# Exploring an antibody interface with a putative restriction endonuclease

The target is a putative restriction endonuclease domain-containing protein, or possibly one domain of it: MLAPIPVPETEPATELIDGRLVRKMSPKRRHQALEARWMQALNAWAGARGEAYHEWRHTFTAPGFTFASLVPDVAYDSRAVLDQLGDADAVAPPRAPEFAVEILSSGDSERELDWKIAAYLAGGTRVVFVVDPPNRTVIAHAAGSVTRFGAGETVTHATLPGFTYAVDAMFAGLYLGA

The starting binder is an antibody Fv: VH: QVQLVQSGAEVKKPGSSVKVSCKASGGSLSDYIVSWVRQAPGQGLEWMGWIILSKGKINYAQKFQGRVIITADESSNTAYMELNSLKSEDTAVYYCAKDKDYYDDFSFLSYKVYLDIWGQGTMVTVSS VL: DIVLTQTPLSLPVSLGDQASISCRSSQSPPNPYAPLLRHWYLQKPGQSPKLLIYKAYSNASGVPDRFSGSGSGTDFTLKISRVEAEDLGVYFCSQDSPSGTITFGAGTKLELK

Predicted complex (target, then binder):
């Protein structure tokens, strides 16, 4: 049962969340900056292992979830996954991303975010990084675990061996208030 | 802002019953989960059950199944908890509490319950 | 049925200390998003319990950022970066079950040395 509801192509992008079409919020300067920084950090870590892109739609099913069509702020897929996709349709991988980054905006729904995190993890995403700009924190959600990183700490996760991202560097120069 | 006001303290004999009320003001309880939680003197919290007032959907803790009756009157914005066949071990403060979020049939988290607003508690003393 | 074991049961502190309270579930999480079903409450002397952290990591309204939650596997943790006098009291963890039941831990008393 793939894509039972057509998802219109809009700007900002429209997501399919729990059977509902939800248009993403227009990004602000801080959001766009964090998106770019996370994409760069993941690609620097990945090297030849895989690729990360911003606003990269993934369309998938997961146990216990309706069909998902999500546009994570940053998504990462391994080389093995990308090779299986081939050239024919690399625009919207028909699977959950290996890693996802969701950067919070004002006006975001907690219920929709909870659904997306759960859908990503049930679909096989190994970690979802939720970036909270007002609090300058990152929450790493993995299967059965939640880890918080704040000021003075460095983001690491066992599923990304060797990846480090200092929280203070992540937010440097972006702090204009909430 | 929602506030929960409970009925007053009660002294009961073993074998009798008690019915505690929980009335809300400043907002509707209709589409929220309302839980009953008790605390014996010097002890921790023990969940007894919950109700969704507008739907009449009820869930009881296994320990209290058959002894507890949770009801509601949506028109008066009031929930009730009745505990039957009282024993001295039932001496406790009984709390009602409202879930933080509006109840939703959202399937993967249908029963997430985190209790934001609590009543003041009702002391029930069971003594021979 | 799930049993939640809190450690320590009593945590003596000085004001300004860091504090950490653990809660362990008797069962492995049944699904990858089980942390969203885990919550923390604070009960000050003579008061009703108050929601402190919900969904493992979200601070309830009015709760300062010195409080944080995390968890992995069967363990989840509440941390206080700098204890203040208003933080003293009994902390309870809770976990919702898929069948709609709620379990509380036995409590951890945070008290002055």
């Amino acid at each position: 049962m793939l894509a039972p509801i057509p998802v219109p192509e809009t700007e900002p992008a429209t997501e399919l969340i729990d059977g509902r079409l939800v248009r993403k919020m227009s990004p602000k300067r801080r959001h766009q900056a964090l998106e770019a920084r996370w994409m760069q950090a993941l690609n620097a870590w990945a090297g030849a292992r895989g690729e990360a892109y911003h606003e990269w739609r993934h369309t998938f099913t997961a146990p216990g979830f309706t069909f998902a069509s999500l546009v994570p702020d940053v998504a990462y897929d391994s080389r093995a996954v990308l090779d299986q996709l081939g050239d024919a349709d690399a625009v919207a991988p028909p699977r959950a991303p290996e890693f996802a980054v969701e950067i919070l905006s004002s006006g975001d729904s907690e219920r929709e975010l909870d659904w997306k995190i759960a859908a990503y993890l049930a679909g096989g995403t190994r970690v979802v990084f939720v970036v909270d700009p007002p609090n300058r924190t990152v929450i790493a959600h993995a299967a059965g675990s939640v880890t918080r990183f704040g000021a003075g700490e460095t983001v690491t996760h066992a599923t990304l061996p060797g990846f480090t991202y200092a929280v203070d560097a992540m937010f440097a120069g972006l702090y204009l208030g909430a | 802002q929602v506030q929960l006001v409970q009925s007053g303290a009660e002294v009961k004999k073993p074998g009798s019953s008690v019915k505690v009320s929980c009335k809300a003001s400043g907002g509707s309880l209709s589409d929220y989960i309302v839980s009953w939680v008790r605390q014996a003197p010097g002890q921790g919290l023990e969940w007894m059950g919950w109700i969704i007032l507008s739907k009449g959907k009820i869930n009881y803790a296994q320990k209290f199944q058959g002894r507890v009756i949770i009801t509601a009157d949506e028109s008066s914005n009031t929930a009730y908890m009745e505990l039957n066949s009282l024993k001295s071990e039932d001496t406790a403060v009984y709390y009602c509490a409202k879930d933080k979020d509006y109840y939703d049939d959202f399937s993967f988290l249908s029963y997430k319950v985190y209790l934001d607003i609590w009543g003041q508690g009702t002391m029930v003393t069971v003594s021979s | 049925d799930i049993v939640l074991t809190q450690t320590p049961l009593s945590l003596p502190v000085s004001l300004g200390d860091q504090a950490s309270i653990s809660c362990r579930s008797s069962q492995s999480p049944p699904n990858p998003y089980a942390p969203l079903l885990r919550h923390w409450y604070l009960q000050k002397p003579g008061q009703s319990p108050k929601l402190l952290i919900y969904k493992a990591y979200s601070n309830a309204s009015g709760v300062p950022d010195r409080f944080s939650g995390s968890g992995s596997g069967t363990d989840f943790t509440l941390k206080i970066s700098r204890v203040e006098a208003e933080d003293l009291g009994v902390y309870f963890c809770s976990q919702d079950s898929p069948s709609g039941t709620i379990t509380f831990g036995a409590g951890t008393k945070l008290e002055l040395k």

The binding site spans a helical stretch of the target from E110 to A122, the strands and turn from I139 to R148, and nearby loop residues such as F65. In the starting model, the heavy chain (HC) approaches the helix through CDR-H3, while the light chain (LC) reaches both helix and strands through CDR-L1, CDR-L2 and its framework.

Antibody residues always carry an HC or LC label, and unlabelled residues belong to the target. Numbering is sequential along each chain and follows no antibody scheme. All structures here, and all verdicts on binding, come from computation and have not been measured. Each variant is built on and compared with the best design so far, called the reference.

## LC Y54K and LC K55H

What happens when lysine and histidine replace this tyrosine and lysine at the start of CDR-L2?

Result: The pair is predicted to be strongly deleterious. In the reference, framework residue LC Y54 hydrogen-bonds to E110 and rests against it, while LC K55 forms salt bridges with E110 and D114. The variant cannot be placed reliably on the target. Histidine is shorter than lysine and mostly uncharged, so it may serve these carboxylates poorly, but the loss of the tyrosine could matter as much.

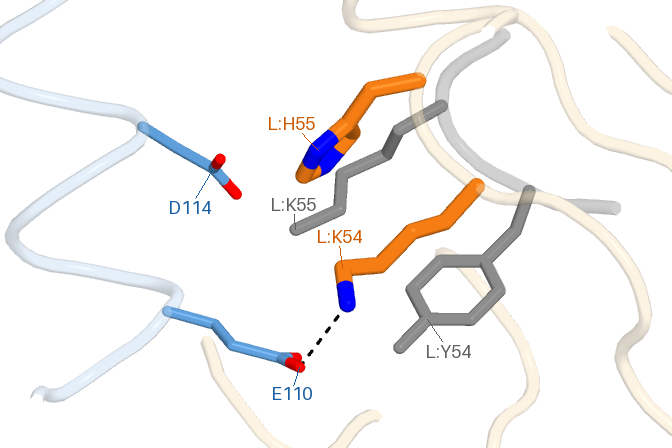
LC Y54K and LC K55H near E110 and D114, with old side chains in gray, new ones in orange and target residues in blue. In every panel, a dashed line is a polar contact in that particular model; the description keeps to bonds found in a majority of the models.

## HC L109V

How does valine compare with leucine at this CDR-H3 position?

Result: Valine is predicted to be highly deleterious. HC L109 only grazes D114, yet the variant has no dependable binding pose. So light a contact does not explain the loss. The leucine may help shape the loop in a way that shorter, beta-branched valine cannot.

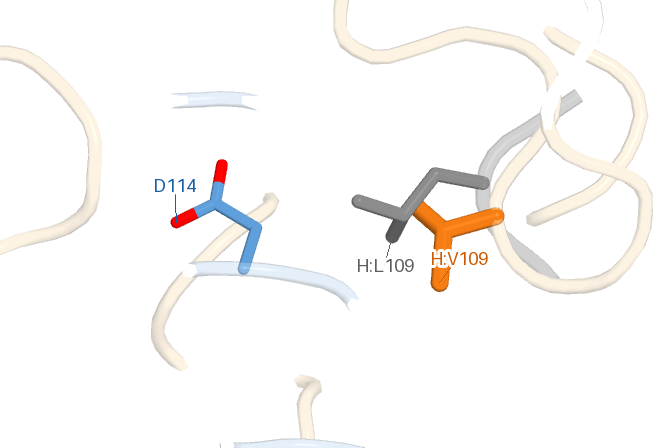
HC L109V shown with target D114.

## HC D104Y

What does an aromatic ring do in place of this CDR-H3 aspartate?

Result: The prediction is strongly deleterious. HC D104 lies against R111 and forms a salt bridge with it, whereas the tyrosine variant's position on the target is uncertain. The substitution removes a complementary charge and adds considerable bulk, and either could be responsible.

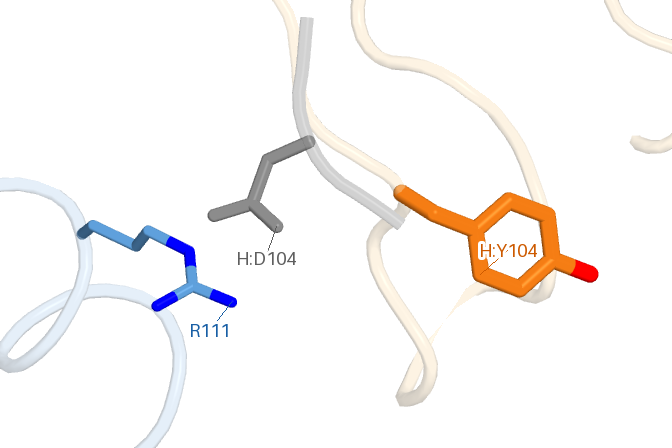
HC D104Y near R111, with the variant laid onto the earlier design's pose.

## LC Y57N

What follows from exchanging this CDR-L2 tyrosine for asparagine?

Result: Asparagine is predicted to be severely deleterious. LC Y57 spreads its ring over I139, H141 and V146 on the target's strands, and the variant yields no trustworthy model of the complex. A small polar amide probably cannot cover this largely nonpolar patch as a ring does.

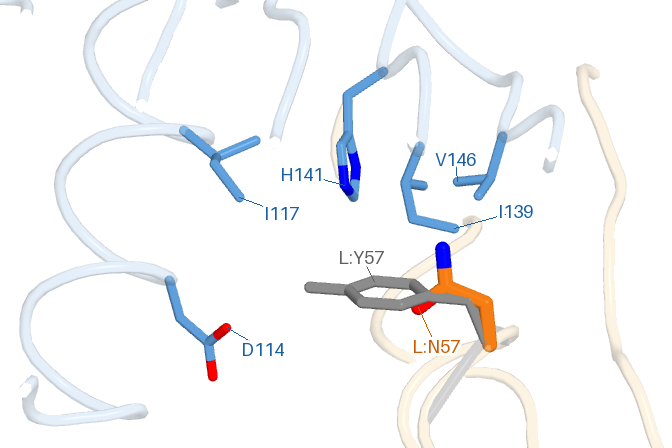
LC Y57N with D114, I117, I139, H141 and V146, the variant laid onto the earlier design's pose.

## HC F108L

How does leucine fare in place of this CDR-H3 phenylalanine?

Result: The substitution is predicted to be deleterious. HC F108 nestles among F65, D114, W115 and A118, but with leucine the binding mode becomes unclear. Although leucine is hydrophobic too, it lacks the broad, flat face that seems to suit a site lined by aromatic residues.

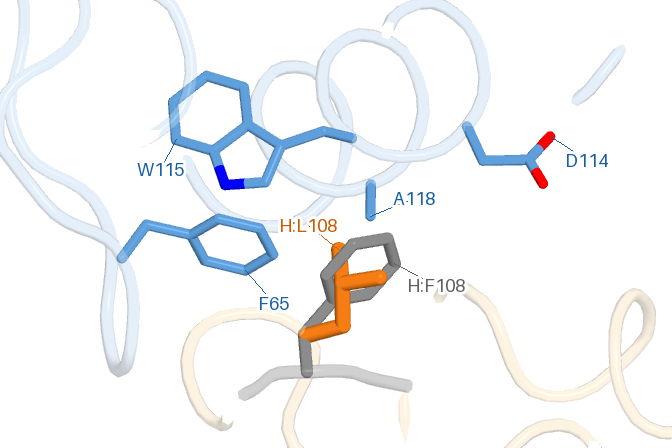
HC F108L shown with F65, D114, W115 and A118.

## HC L109E

What is the effect of a negative charge at HC position 109?

Result: Glutamate is predicted to be strongly deleterious. The leucine's faint contact with D114 gives way to a complex that cannot be modelled with confidence. Repulsion from D114 could contribute, but uncharged valine also fares badly. A role for leucine in supporting the loop would fit both variants.

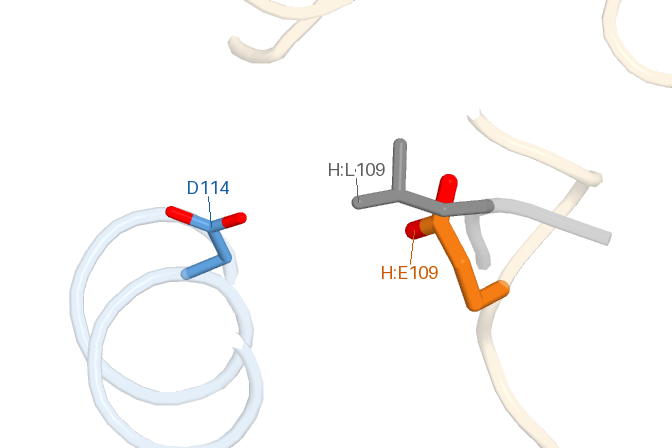
HC L109E shown with target D114.

## HC F108Y and LC A56G

What comes of adding a hydroxyl in CDR-H3 while removing a methyl group in CDR-L2?

Result: Together, the substitutions are predicted to be highly deleterious. The reference has HC F108 in its site by F65 and W115, with LC A56 just brushing V146. No reliable pose emerges for the variant. The hydroxyl may be hard to accommodate, or glycine may loosen CDR-L2, and this pairing cannot distinguish the two.

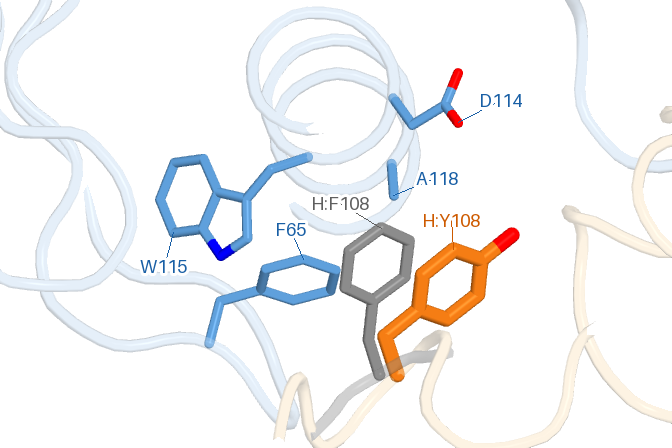
HC F108Y shown with F65, D114, W115 and A118.

## LC P98D

What happens when this CDR-L3 proline becomes aspartate?

Result: The substitution is predicted to be beneficial, and the variant becomes the reference. Neither residue makes a lasting contact with the target, so contacts do not explain the gain. Replacing proline frees the backbone and aspartate adds a charge, either of which might influence how the neighbouring loops sit.

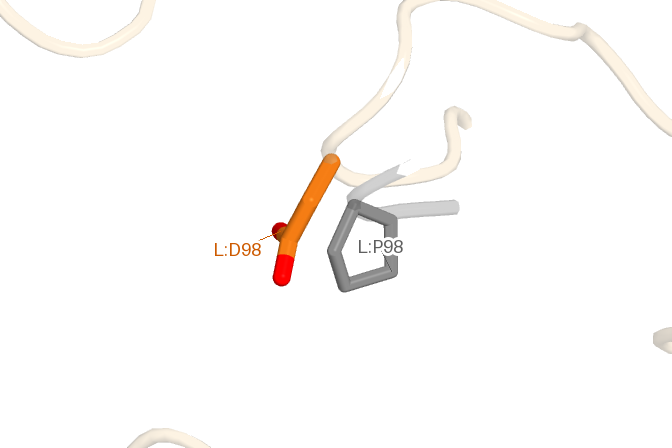
LC P98D, with no target residue close enough to be drawn.

## HC Y114F and LC Y54F

What is the effect of removing the hydroxyls from these tyrosines?

Result: The pair is predicted to be deleterious. HC position 114, in CDR-H3, has no persistent target contact with either ring. LC F54 loses the tyrosine's hydrogen bond to E110 and now only skims that residue. This lost bond is a plausible cause, though an indirect effect of the HC substitution remains possible.

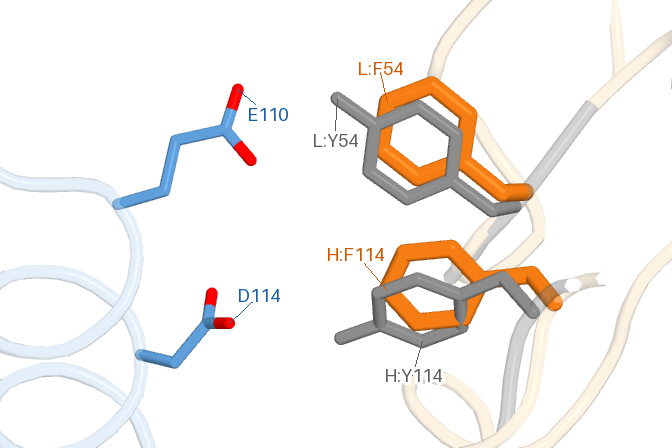
LC Y54F and HC Y114F shown with E110 and D114.

## LC Y33S and LC Y54L

How does the design respond to serine and leucine at these light-chain positions?

Result: A strongly deleterious effect is predicted. In the reference, LC Y33 of CDR-L1 leans on F65 and A118, and LC Y54 hydrogen-bonds to E110. The variant's placement is too uncertain to assign new contacts. Serine offers little packing surface and leucine cannot donate a side-chain hydrogen bond, so both may contribute.

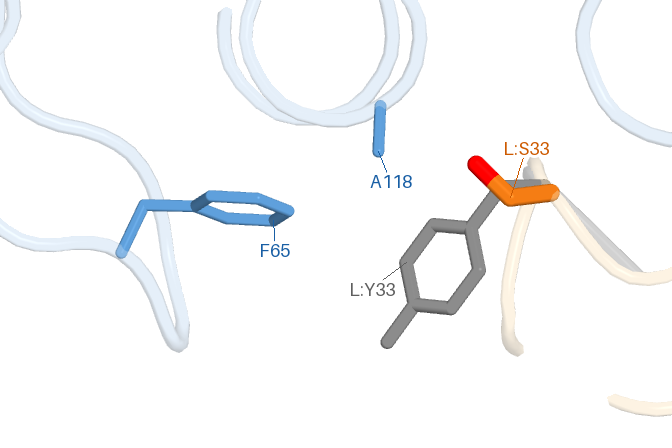
LC Y33S shown with F65 and A118.

## LC K55R and LC Y57W

What do arginine and tryptophan bring to CDR-L2?

Result: The combination is predicted to be neutral, so the reference stays. LC R55 keeps the salt bridges to E110 and D114, and LC W57 covers I139, H141 and V146 as tyrosine does. HC D104 also gains a salt bridge to R20, with no net advantage. Preserving a positive charge and an aromatic ring appears sufficient here, although opposing effects could be cancelling.

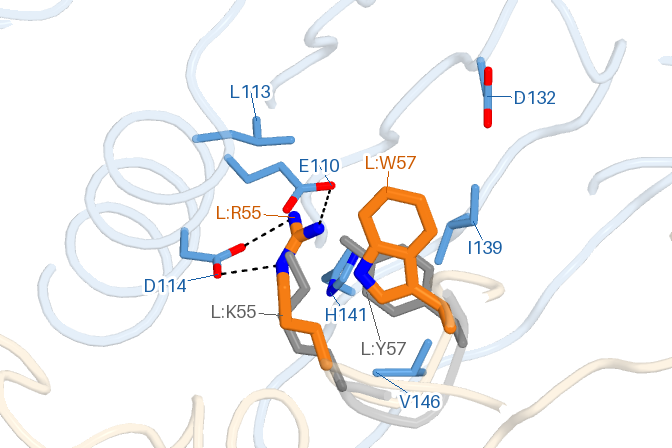
LC K55R and LC Y57W shown with E110, L113, D114, D132, I139, H141 and V146.

## HC F108A and HC K112S

What happens when both of these CDR-H3 side chains are shortened?

Result: This variant is predicted to be deleterious. HC A108 still reaches F65 but gives up the phenylalanine's contacts with W115 and A118. In the current reference HC K112 forms a salt bridge with D114, whereas serine makes no consistent contact. New packing between LC L36 and I117 apparently does not compensate, and the cost cannot be divided between the substitutions.

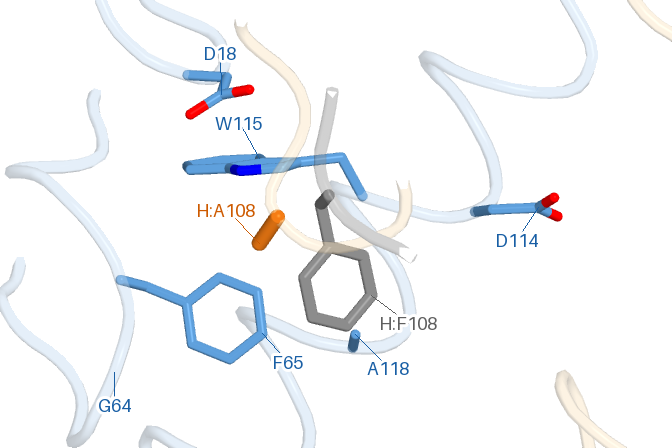
HC F108A shown with D18, G64, F65, D114, W115 and A118.

## HC S110R and HC K112R

How does CDR-H3 fare with arginine at both positions?

Result: The pair is predicted to be beneficial and is carried into the new reference. HC R110, like the serine before it, has no sustained target contact. HC R112 keeps the salt bridge to D114 but comes near the like-charged R111, and HC D104 loses its salt bridge to R111.

These contacts do not account for the gain, and neither arginine can be credited alone. They do suggest that the HC D104 salt bridge is dispensable in this setting, so the earlier tyrosine result may reflect more than lost charge.

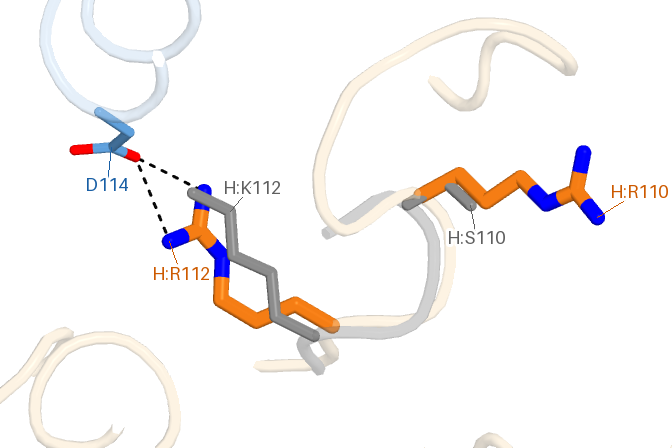
HC S110R and HC K112R shown with target D114.

## HC R112F

What changes when phenylalanine takes the place of this arginine?

Result: Phenylalanine is predicted to be deleterious. It ends the close approach of like charges, lies against D114 and allows a backbone hydrogen bond to R111, which also gains a salt bridge from HC D99. However, the salt bridge to D114 disappears, as does the contact between HC F108 and D114. Together with the serine variant, this suggests that a positive charge facing D114 is worth keeping.

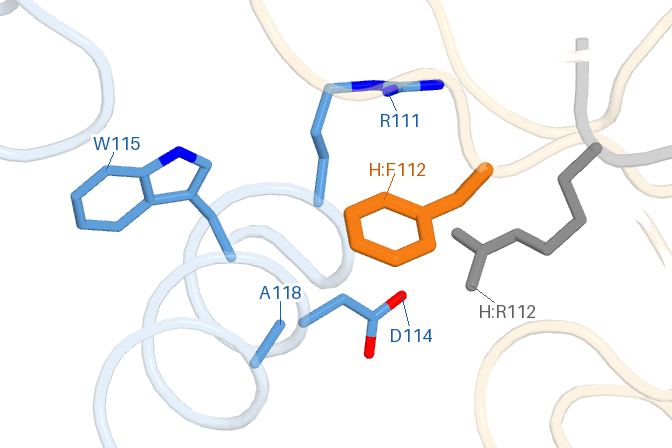
HC R112F shown with R111, D114, W115 and A118.

## HC D101E and HC F108G

What results from lengthening an acidic side chain in CDR-H3 and replacing the phenylalanine with glycine?

Result: The prediction for this pair is strongly deleterious. HC D101 forms a salt bridge with R111 in the reference, but the longer glutamate sits near the like-charged E110 instead. HC G108 loses the ring's packing with F65, D114, W115 and A118, and only brushes G64.

The loop seems to rearrange: HC L109 now presses against D114 and W115, HC S107 hydrogen-bonds to D18, and HC R112 is no longer close to R111. Both the lost packing and the charge mismatch probably contribute.

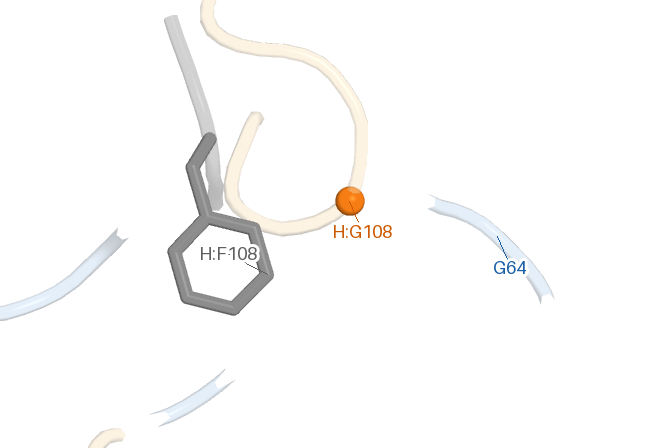
HC F108G near G64, with the old binder laid onto the new pose.

## The final design

The best design carries LC P98D, HC S110R and HC K112R: VH: QVQLVQSGAEVKKPGSSVKVSCKASGGSLSDYIVSWVRQAPGQGLEWMGWIILSKGKINYAQKFQGRVIITADESSNTAYMELNSLKSEDTAVYYCAKDKDYYDDFSFLRYRVYLDIWGQGTMVTVSS VL: DIVLTQTPLSLPVSLGDQASISCRSSQSPPNPYAPLLRHWYLQKPGQSPKLLIYKAYSNASGVPDRFSGSGSGTDFTLKISRVEAEDLGVYFCSQDSDSGTITFGAGTKLELK

It is predicted to bind far better than the starting design, and its interface is modelled with confidence.

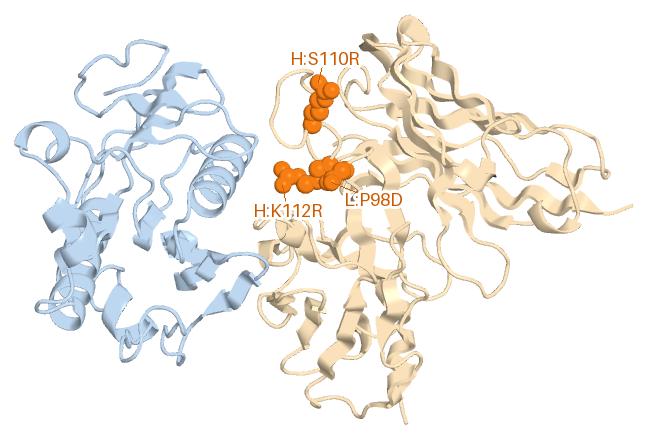
The whole final complex, with the target in pale blue, the binder in pale orange and side chains that differ from the start as orange spheres.

## What this target wants from a binder

The predictions favor aromatic cover on two patches. Phenylalanine at HC 108 fits among F65, W115 and A118, with LC Y33 alongside, and every variant replacing it fares worse. LC 57 suits a large ring over I139, H141 and V146: tyrosine serves, as does tryptophan when paired with LC K55R.

On the helix, they favor complementary charges. E110 and D114 pair with lysine or arginine at LC 55, supported by the LC Y54 hydroxyl and HC K100 at E110 and by a positive residue at HC 112 facing D114. R111 takes a salt bridge from HC D101 and hydrogen bonds from HC S107 and the HC Y102 backbone.

At the strands, the final model has backbone hydrogen bonds from LC P32 and LC G73 to G144 and from LC G71 to V146, with LC P35 packed nearby. No variant tests these positions.

The predictions argue against shrinking the aromatic residues, removing the positive charges facing D114, or putting tyrosine at HC 104. They also favor keeping HC L109, LC D98 and the HC R110 and HC R112 pair, a reminder that residues with little or no target contact can still matter.